User: How can a nanobody grip a site where acidic side chains and backbone groups, which readily bond with water, lie beside nonpolar residues? This site spans helices and loops of a carboxymuconolactone decarboxylase-like domain-containing protein from Agaricomycetes.

Target: MSEQRPNERAHKELYDAGMVMRRKVMGDAYVDNQLKQGASDFMRPMQELATGAAWGTIWTRPGLELKQRSLIVIALLASQGKEAELKGHIRGAVNNGASEVEIRETLLHVASYCGAPSGMWSFRVADEAIRKLKEEGLLPA

Starting nanobody: QVQLVESGGGLVQAGGSLRLSCAASGFTISTLNGAWYRQAPGKEREWVAAINPSGNITKYADSVKGRFTISRDNAKNTVYLQMNSLKPEDTAVYYCYVAKSGKYWGQGTQVTVSA

Predicted structure:
Amino acid sequence: MSEQRPNERAHKELYDAGMVMRRKVMGDAYVDNQLKQGASDFMRPMQELATGAAWGTIWTRPGLELKQRSLIVIALLASQGKEAELKGHIRGAVNNGASEVEIRETLLHVASYCGAPSGMWSFRVADEAIRKLKEEGLLPA
Amino acid sequence: QVQLVESGGGLVQAGGSLRLSCAASGFTISTLNGAWYRQAPGKEREWVAAINPSGNITKYADSVKGRFTISRDNAKNTVYLQMNSLKPEDTAVYYCYVAKSGKYWGQGTQVTVSA
């Protein structure tokens, strides 16, 4: 018998809305892989938090377009050196209509404010991710 | 053996519409991105549109946004390009593209838009 936490219906509503947004931004293949990697009982609360909170309550807000939100996330992840997440969100930004130029300009801001080594690292990560997106036909060559 | 076959091209007057199909055989495309490219005489091949496996993410070149719609029917192993409000500048050979372990192109279908 599972324990029922307070406000379970509200949590489900946020999770369902968050999952729709997460798949719209990141793509089904990326999300399916993340859910598979986080399928353990230990990981489940974190997967639910990520989907329900960030994707369900922040990404669903008005006031910024999805492309703008993706570029902000790219800058944050690049500045923190989160390589796997940065690669994923570069794909997400392209899904949201970000151009190669817009991603480049965002990372130049990171380099300017966070230092050249962080900038160079983030450019190498992004260059590889962009090359793959071009090969997949998701960006112009 | 992977094969992509485009169809639906032809001659149409400006303002008209055409629907291109790209049928895959020898493999399943439901897990792959689909894309359309085009090549006008004397020009380099250019990217036109792309669609992800589930079809919920689509992208377009600026020159065709609002006029072209990419779609797919995974049950039919097919990708489509609906082309509306056609202009003479859209005249080209249109190619279907899929990347898996290699780059696979169809043979192309001619679209000619007369003034």

Expert: It generally has to cover nonpolar surface while replacing the hydrogen bonds lost with water. All structures here are computed, and every effect on binding is a prediction rather than a measurement. Numbering is sequential along each chain, with no antibody scheme.

At the start, the binder's Asn33, Ala35, Trp47, Ala50 and Tyr97 meet the target from Glu135 to Pro140, where a helix runs into a loop. In CDR2, Ser54, Ile57 and Lys59 reach the target's Asp28, Asn95 and Val94, respectively.

User: What happens when the binder's Tyr97, in CDR3, changes to Thr?

Expert: Predicted binding is greatly reduced. Tyr97 hydrogen-bonds to the backbone of target Glu135 and rests against that residue and Gly137, whereas the Thr variant has no reliable placement. Threonine keeps a hydroxyl but is probably too short to deliver it to the same spot.

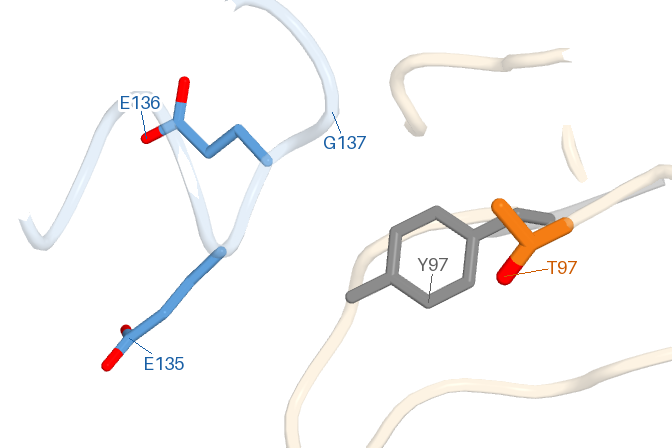
Tyr97 to Thr, with the old side chain in gray, the new one in orange, and target Glu135, Glu136 and Gly137 in blue. Throughout, dashed lines are the polar contacts of just the one model drawn; only those that persist from model to model count as bonds in the text.

User: And Lys100 to Arg, also in CDR3?

Expert: This mutation is predicted to impair binding. Lys100 has no persistent contact with the target, and with Arg the binding arrangement is uncertain. The positive charge is preserved, and the contacts do not explain the loss.

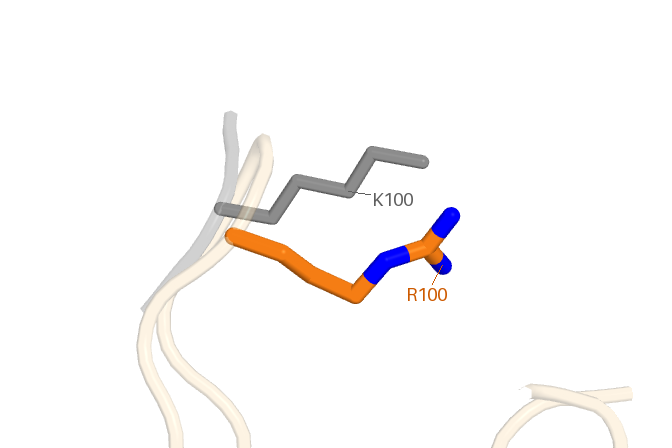
Lys100 to Arg, with no target residue near enough to draw.

User: How does Lys59 to Met in CDR2 fare?

Expert: Predicted affinity increases. Lys59 touches target Val94 and hydrogen-bonds to its backbone. Met gives up that bond but lies against both Val94 and Leu138. A flexible, uncharged side chain plausibly suits these nonpolar neighbors and avoids the cost of partly burying a charge. This variant becomes the parent sequence, the basis for further mutation.

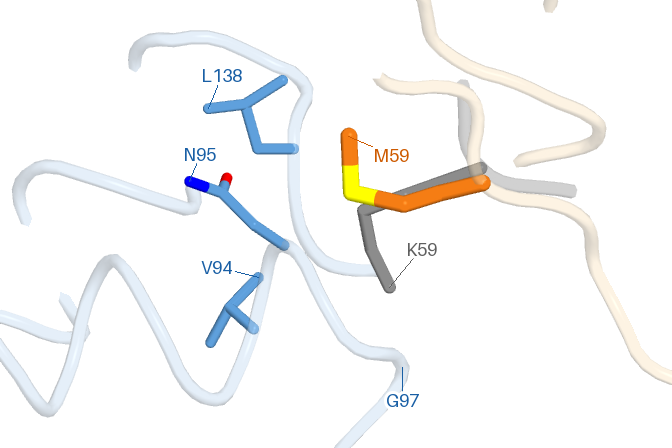
Lys59 to Met, beside target Val94, Asn95, Gly97 and Leu138.

User: What about Ala35 to Phe in CDR1?

Expert: It comes out far behind in the prediction. Ala35 sits against target Gly137, and the Phe variant finds no dependable fit. Because glycine has no side chain, the binder meets the target's backbone here, probably leaving too little room for a ring.

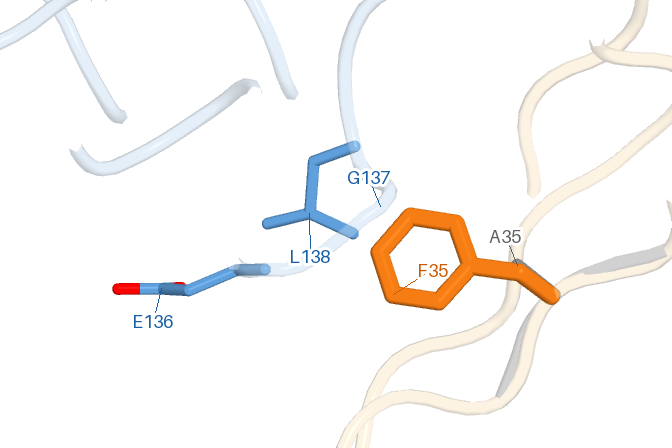
Ala35 to Phe, overlaid on the parent's pose, with target Glu136, Gly137 and Leu138.

User: What does Asn52 to His do in CDR2?

Expert: Predicted binding is improved. Asn52 has no stable partner on the target, while His forms a hydrogen bond to target Asn95. The imidazole ring may carry a polar nitrogen just far enough to bridge the gap. His52 joins Met59 in the parent sequence.

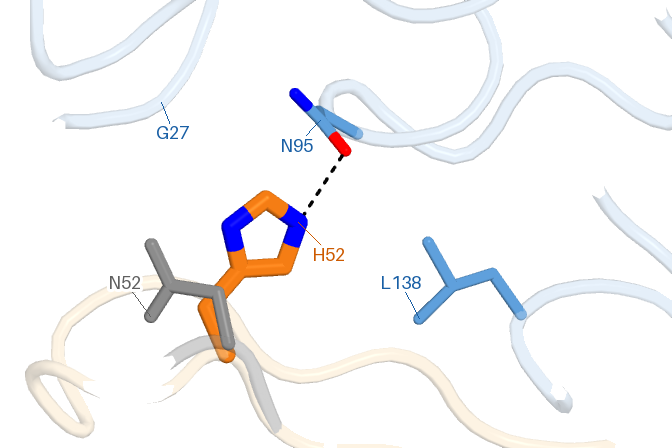
Asn52 to His, near target Gly27, Asn95 and Leu138.

User: Back in CDR1, what comes of Ala35 to Val?

Expert: It comes out ahead in the prediction. Val touches target Gly137 as Ala does, but its surroundings adjust. The binder's Asn33 gains a hydrogen bond to the backbone of target Glu136, while Trp47 loses contact with target Leu138, and Tyr97 with Gly137. A little extra bulk may seat the loop better, even at the expense of some contacts. Val35 is carried forward.

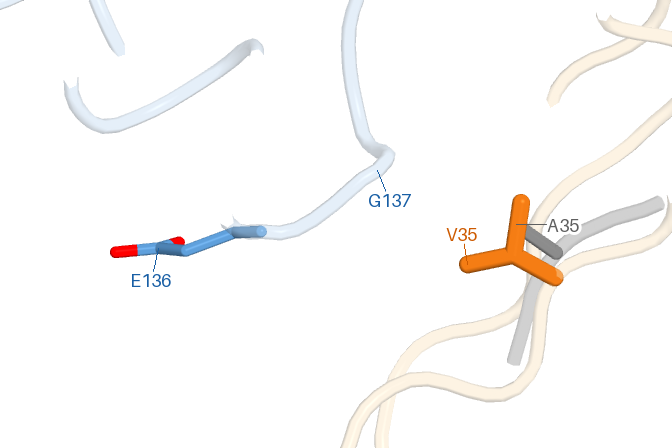
Ala35 to Val, with target Glu136 and Gly137.

User: How does the trial of Gly102 to Glu in CDR3 turn out?

Expert: Predicted binding is essentially unchanged. Neither residue keeps a contact with the target. Nearby, the binder's Ala99 and Lys100 come to rest against target Glu136, but Lys100 also approaches target Arg91, another positive charge. The added packing and the repulsion may cancel. The parent sequence keeps Gly102.

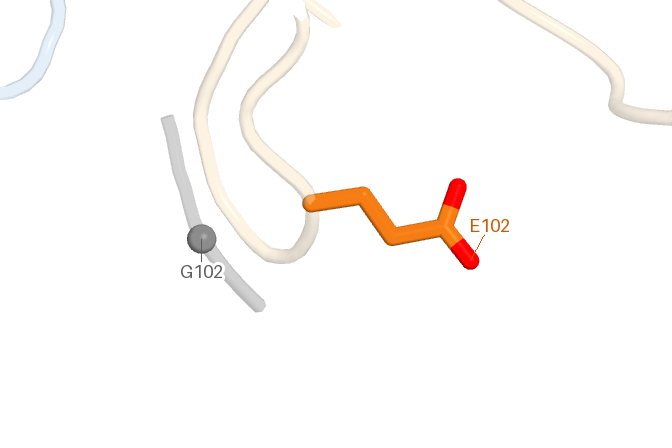
Gly102 to Glu, with the parent overlaid on the variant's pose and no target residue close enough to show.

User: And its neighbor, Ser101 to Asp?

Expert: The mutation is predicted to be harmless, with no clear gain. Neither Ser nor Asp engages the target steadily, so the new charge probably stays in water. It is not adopted.

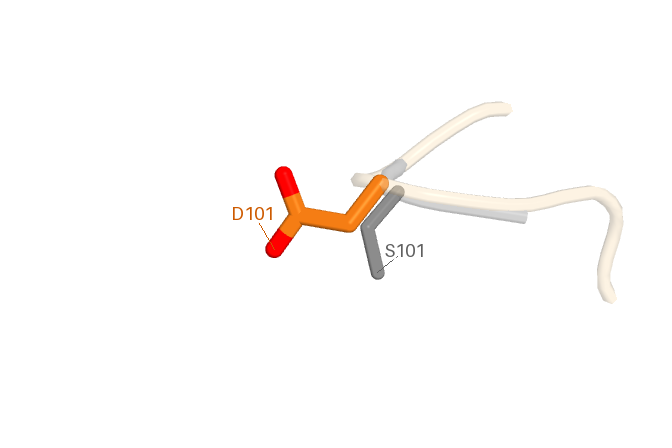
Ser101 to Asp, with no target residue within drawing range.

User: What is the effect of Ile57 to Asp in CDR2?

Expert: Predicted affinity decreases sharply. Ile57 lies against target Asn95, and with Asp the complex has no trustworthy arrangement. Although Asn95 is polar, the binder appears to need a packing surface here, and a carboxylate is costly to pull out of water.

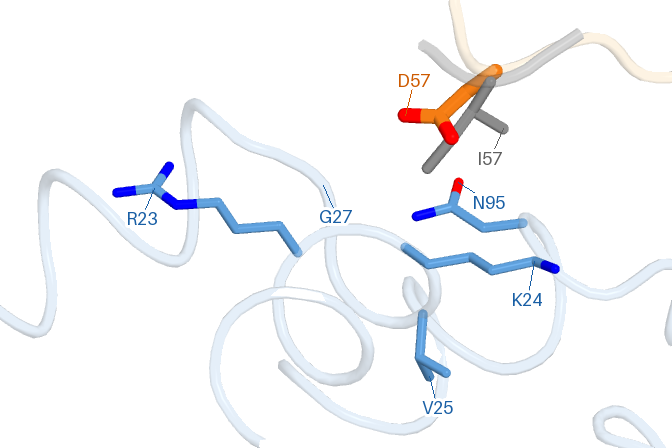
Ile57 to Asp, with target Arg23, Lys24, Val25, Gly27 and Asn95.

User: What about Tyr97 to Asp in CDR3?

Expert: That is predicted to be very harmful. In the parent sequence, Tyr97 still bonds to the backbone of target Glu135, while the Asp variant cannot be placed with confidence. Like Thr, Asp probably lacks the reach, and it may also be repelled by the target's glutamates.

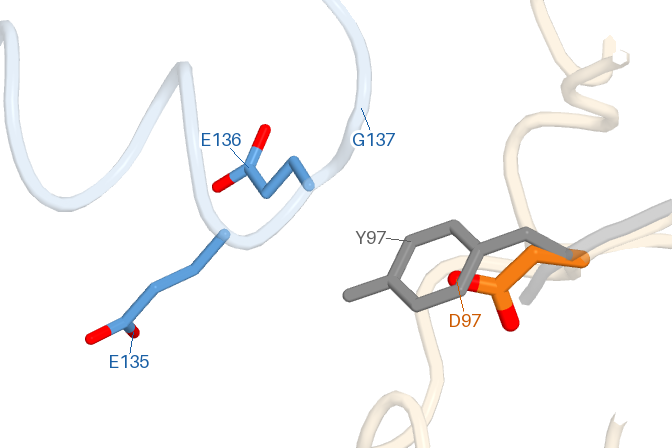
Tyr97 to Asp, superimposed on the parent's pose, with target Glu135, Glu136 and Gly137.

User: How does His52 to Asp in CDR2 compare with the parent sequence?

Expert: It falls far behind in the prediction. His52 hydrogen-bonds to target Asn95, and no convincing complex emerges with Asp. Aspartate is about as short as the original Asn, and its charge may be unwelcome near target Asp28.

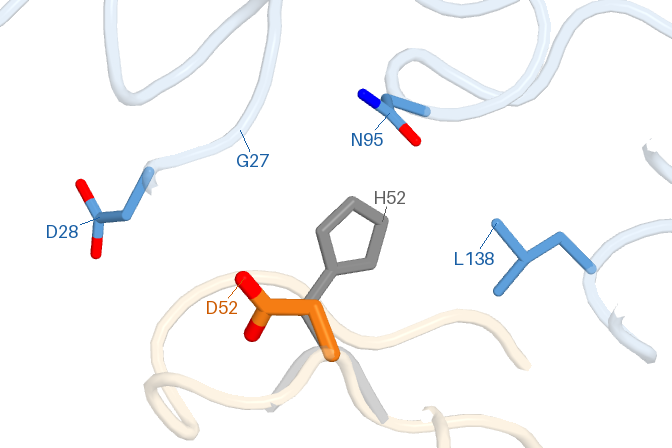
His52 to Asp, laid onto the parent's pose, with target Gly27, Asp28, Asn95 and Leu138.

User: What follows from Asn33 to Tyr in CDR1?

Expert: Predicted binding is strongly reduced. Asn33 bonds to the backbone of target Glu136 and touches Leu138, but the Tyr variant's position is unresolved. A large ring probably cannot fit where the compact amide makes both contacts.

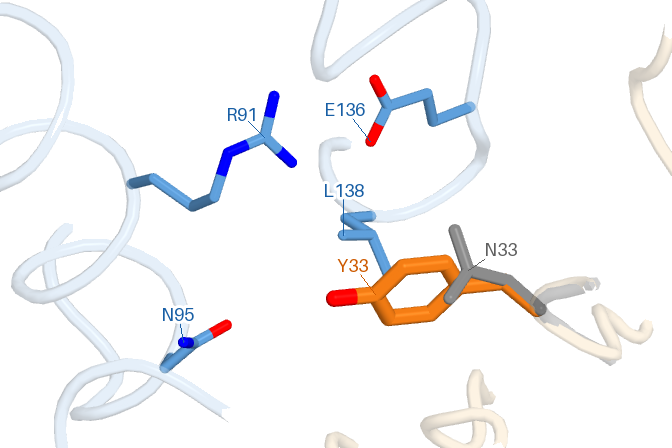
Asn33 to Tyr, overlaid on the parent's pose, with target Arg91, Asn95, Glu136 and Leu138.

User: And Ala50 to Asn in CDR2?

Expert: It is predicted to impair binding severely. The methyl group of Ala50 meets target Leu138, and the Asn variant has no well-defined fit. A larger, polar amide likely crowds the leucine, whose side chain offers no hydrogen bond in return.

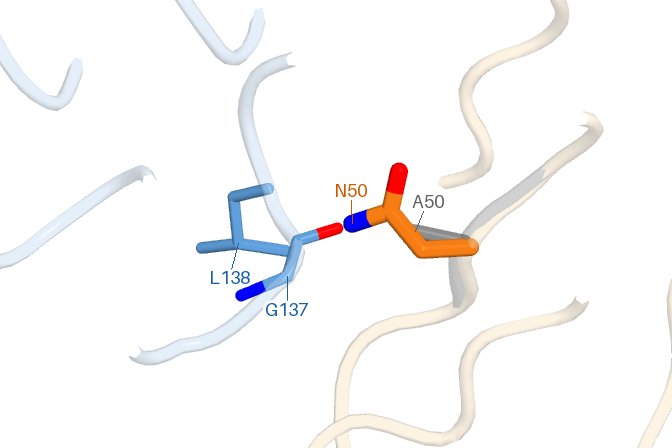
Ala50 to Asn, placed on the parent's pose, with target Gly137 and Leu138.

User: What does Lys103 to Asn do in CDR3?

Expert: Predicted affinity drops steeply. Lys103 lies along target Glu135, whereas with Asn the binder's placement is uncertain. Shortening the side chain may remove that packing. Losing a positive charge near an acidic stretch could matter too, though no salt bridge is modeled.

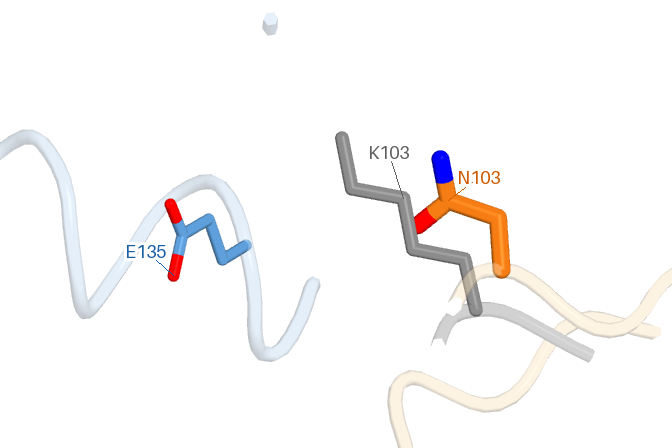
Lys103 to Asn, beside target Glu135.

User: How about Val35 to Arg in CDR1?

Expert: This mutation is predicted to be highly harmful. Val35 fits against target Gly137, and Arg yields no reliable complex. Together with the Phe trial, this suggests a tight space that accepts only small residues, and burying a charge would add to the cost.

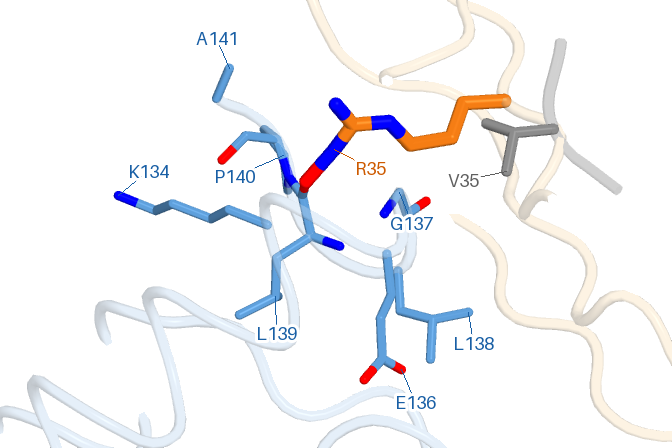
Val35 to Arg, with target Lys134 and Glu136 through Ala141.

User: What happens with His52 to Phe in CDR2?

Expert: Predicted binding is much reduced. Phe cannot make the hydrogen bond that His52 offers target Asn95, and its variant has no clear binding arrangement. Since Asn and Asp also trail His, the position seems to need reach and polarity together.

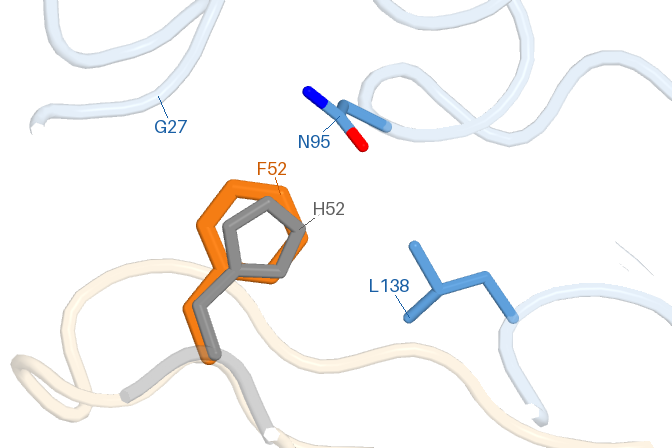
His52 to Phe, near target Gly27, Asn95 and Leu138.

User: Which design is best overall?

Expert: The one carrying Ala35 to Val, Asn52 to His and Lys59 to Met. It comes out far ahead of the start in the prediction, with a confidently modeled interface.

Final nanobody: QVQLVESGGGLVQAGGSLRLSCAASGFTISTLNGVWYRQAPGKEREWVAAIHPSGNITMYADSVKGRFTISRDNAKNTVYLQMNSLKPEDTAVYYCYVAKSGKYWGQGTQVTVSA

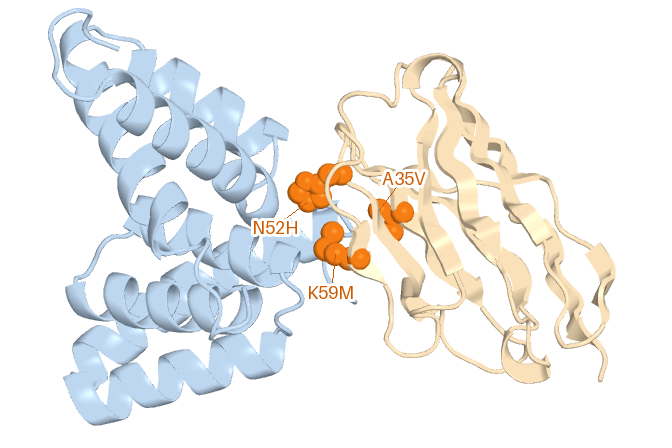
The whole final complex, with the target in pale blue, the binder in pale orange, and its changed side chains Val35, His52 and Met59 as orange spheres.

User: So what does this target want from a binder?

Expert: The predictions favor a close fit around the target's Glu135 to Pro140 stretch, held by hydrogen bonds to its backbone. The binder's Tyr97 reaches Glu135, compact Asn33 bonds to Glu136, and framework Trp47 bonds to Gly137 while touching Pro140. Small nonpolar side chains suit binder positions 35 and 50, with Val against target Gly137 and Ala against Leu138. Long, positive Lys103 is preferred to Asn beside target Glu135.

In CDR2, they favor nonpolar Met59 across target Val94 and Leu138, with Ile57 packing against target Asn95 and the polar ring of His52 bonding to it. The binder's Ser54 and Asn56 bond to target Asp28, and Asn56 also to the backbone of target Arg23, although no trial tests these two or Trp47.

The predictions disfavor bulky residues at binder positions 33 and 35, a polar amide at 50, shorter side chains at 97 and 103, a nonpolar ring at 52, and Arg at 100. Acidic residues are tolerated at 101 and 102, off the contact surface, but are predicted to be very harmful at 52, 57 and 97, within it.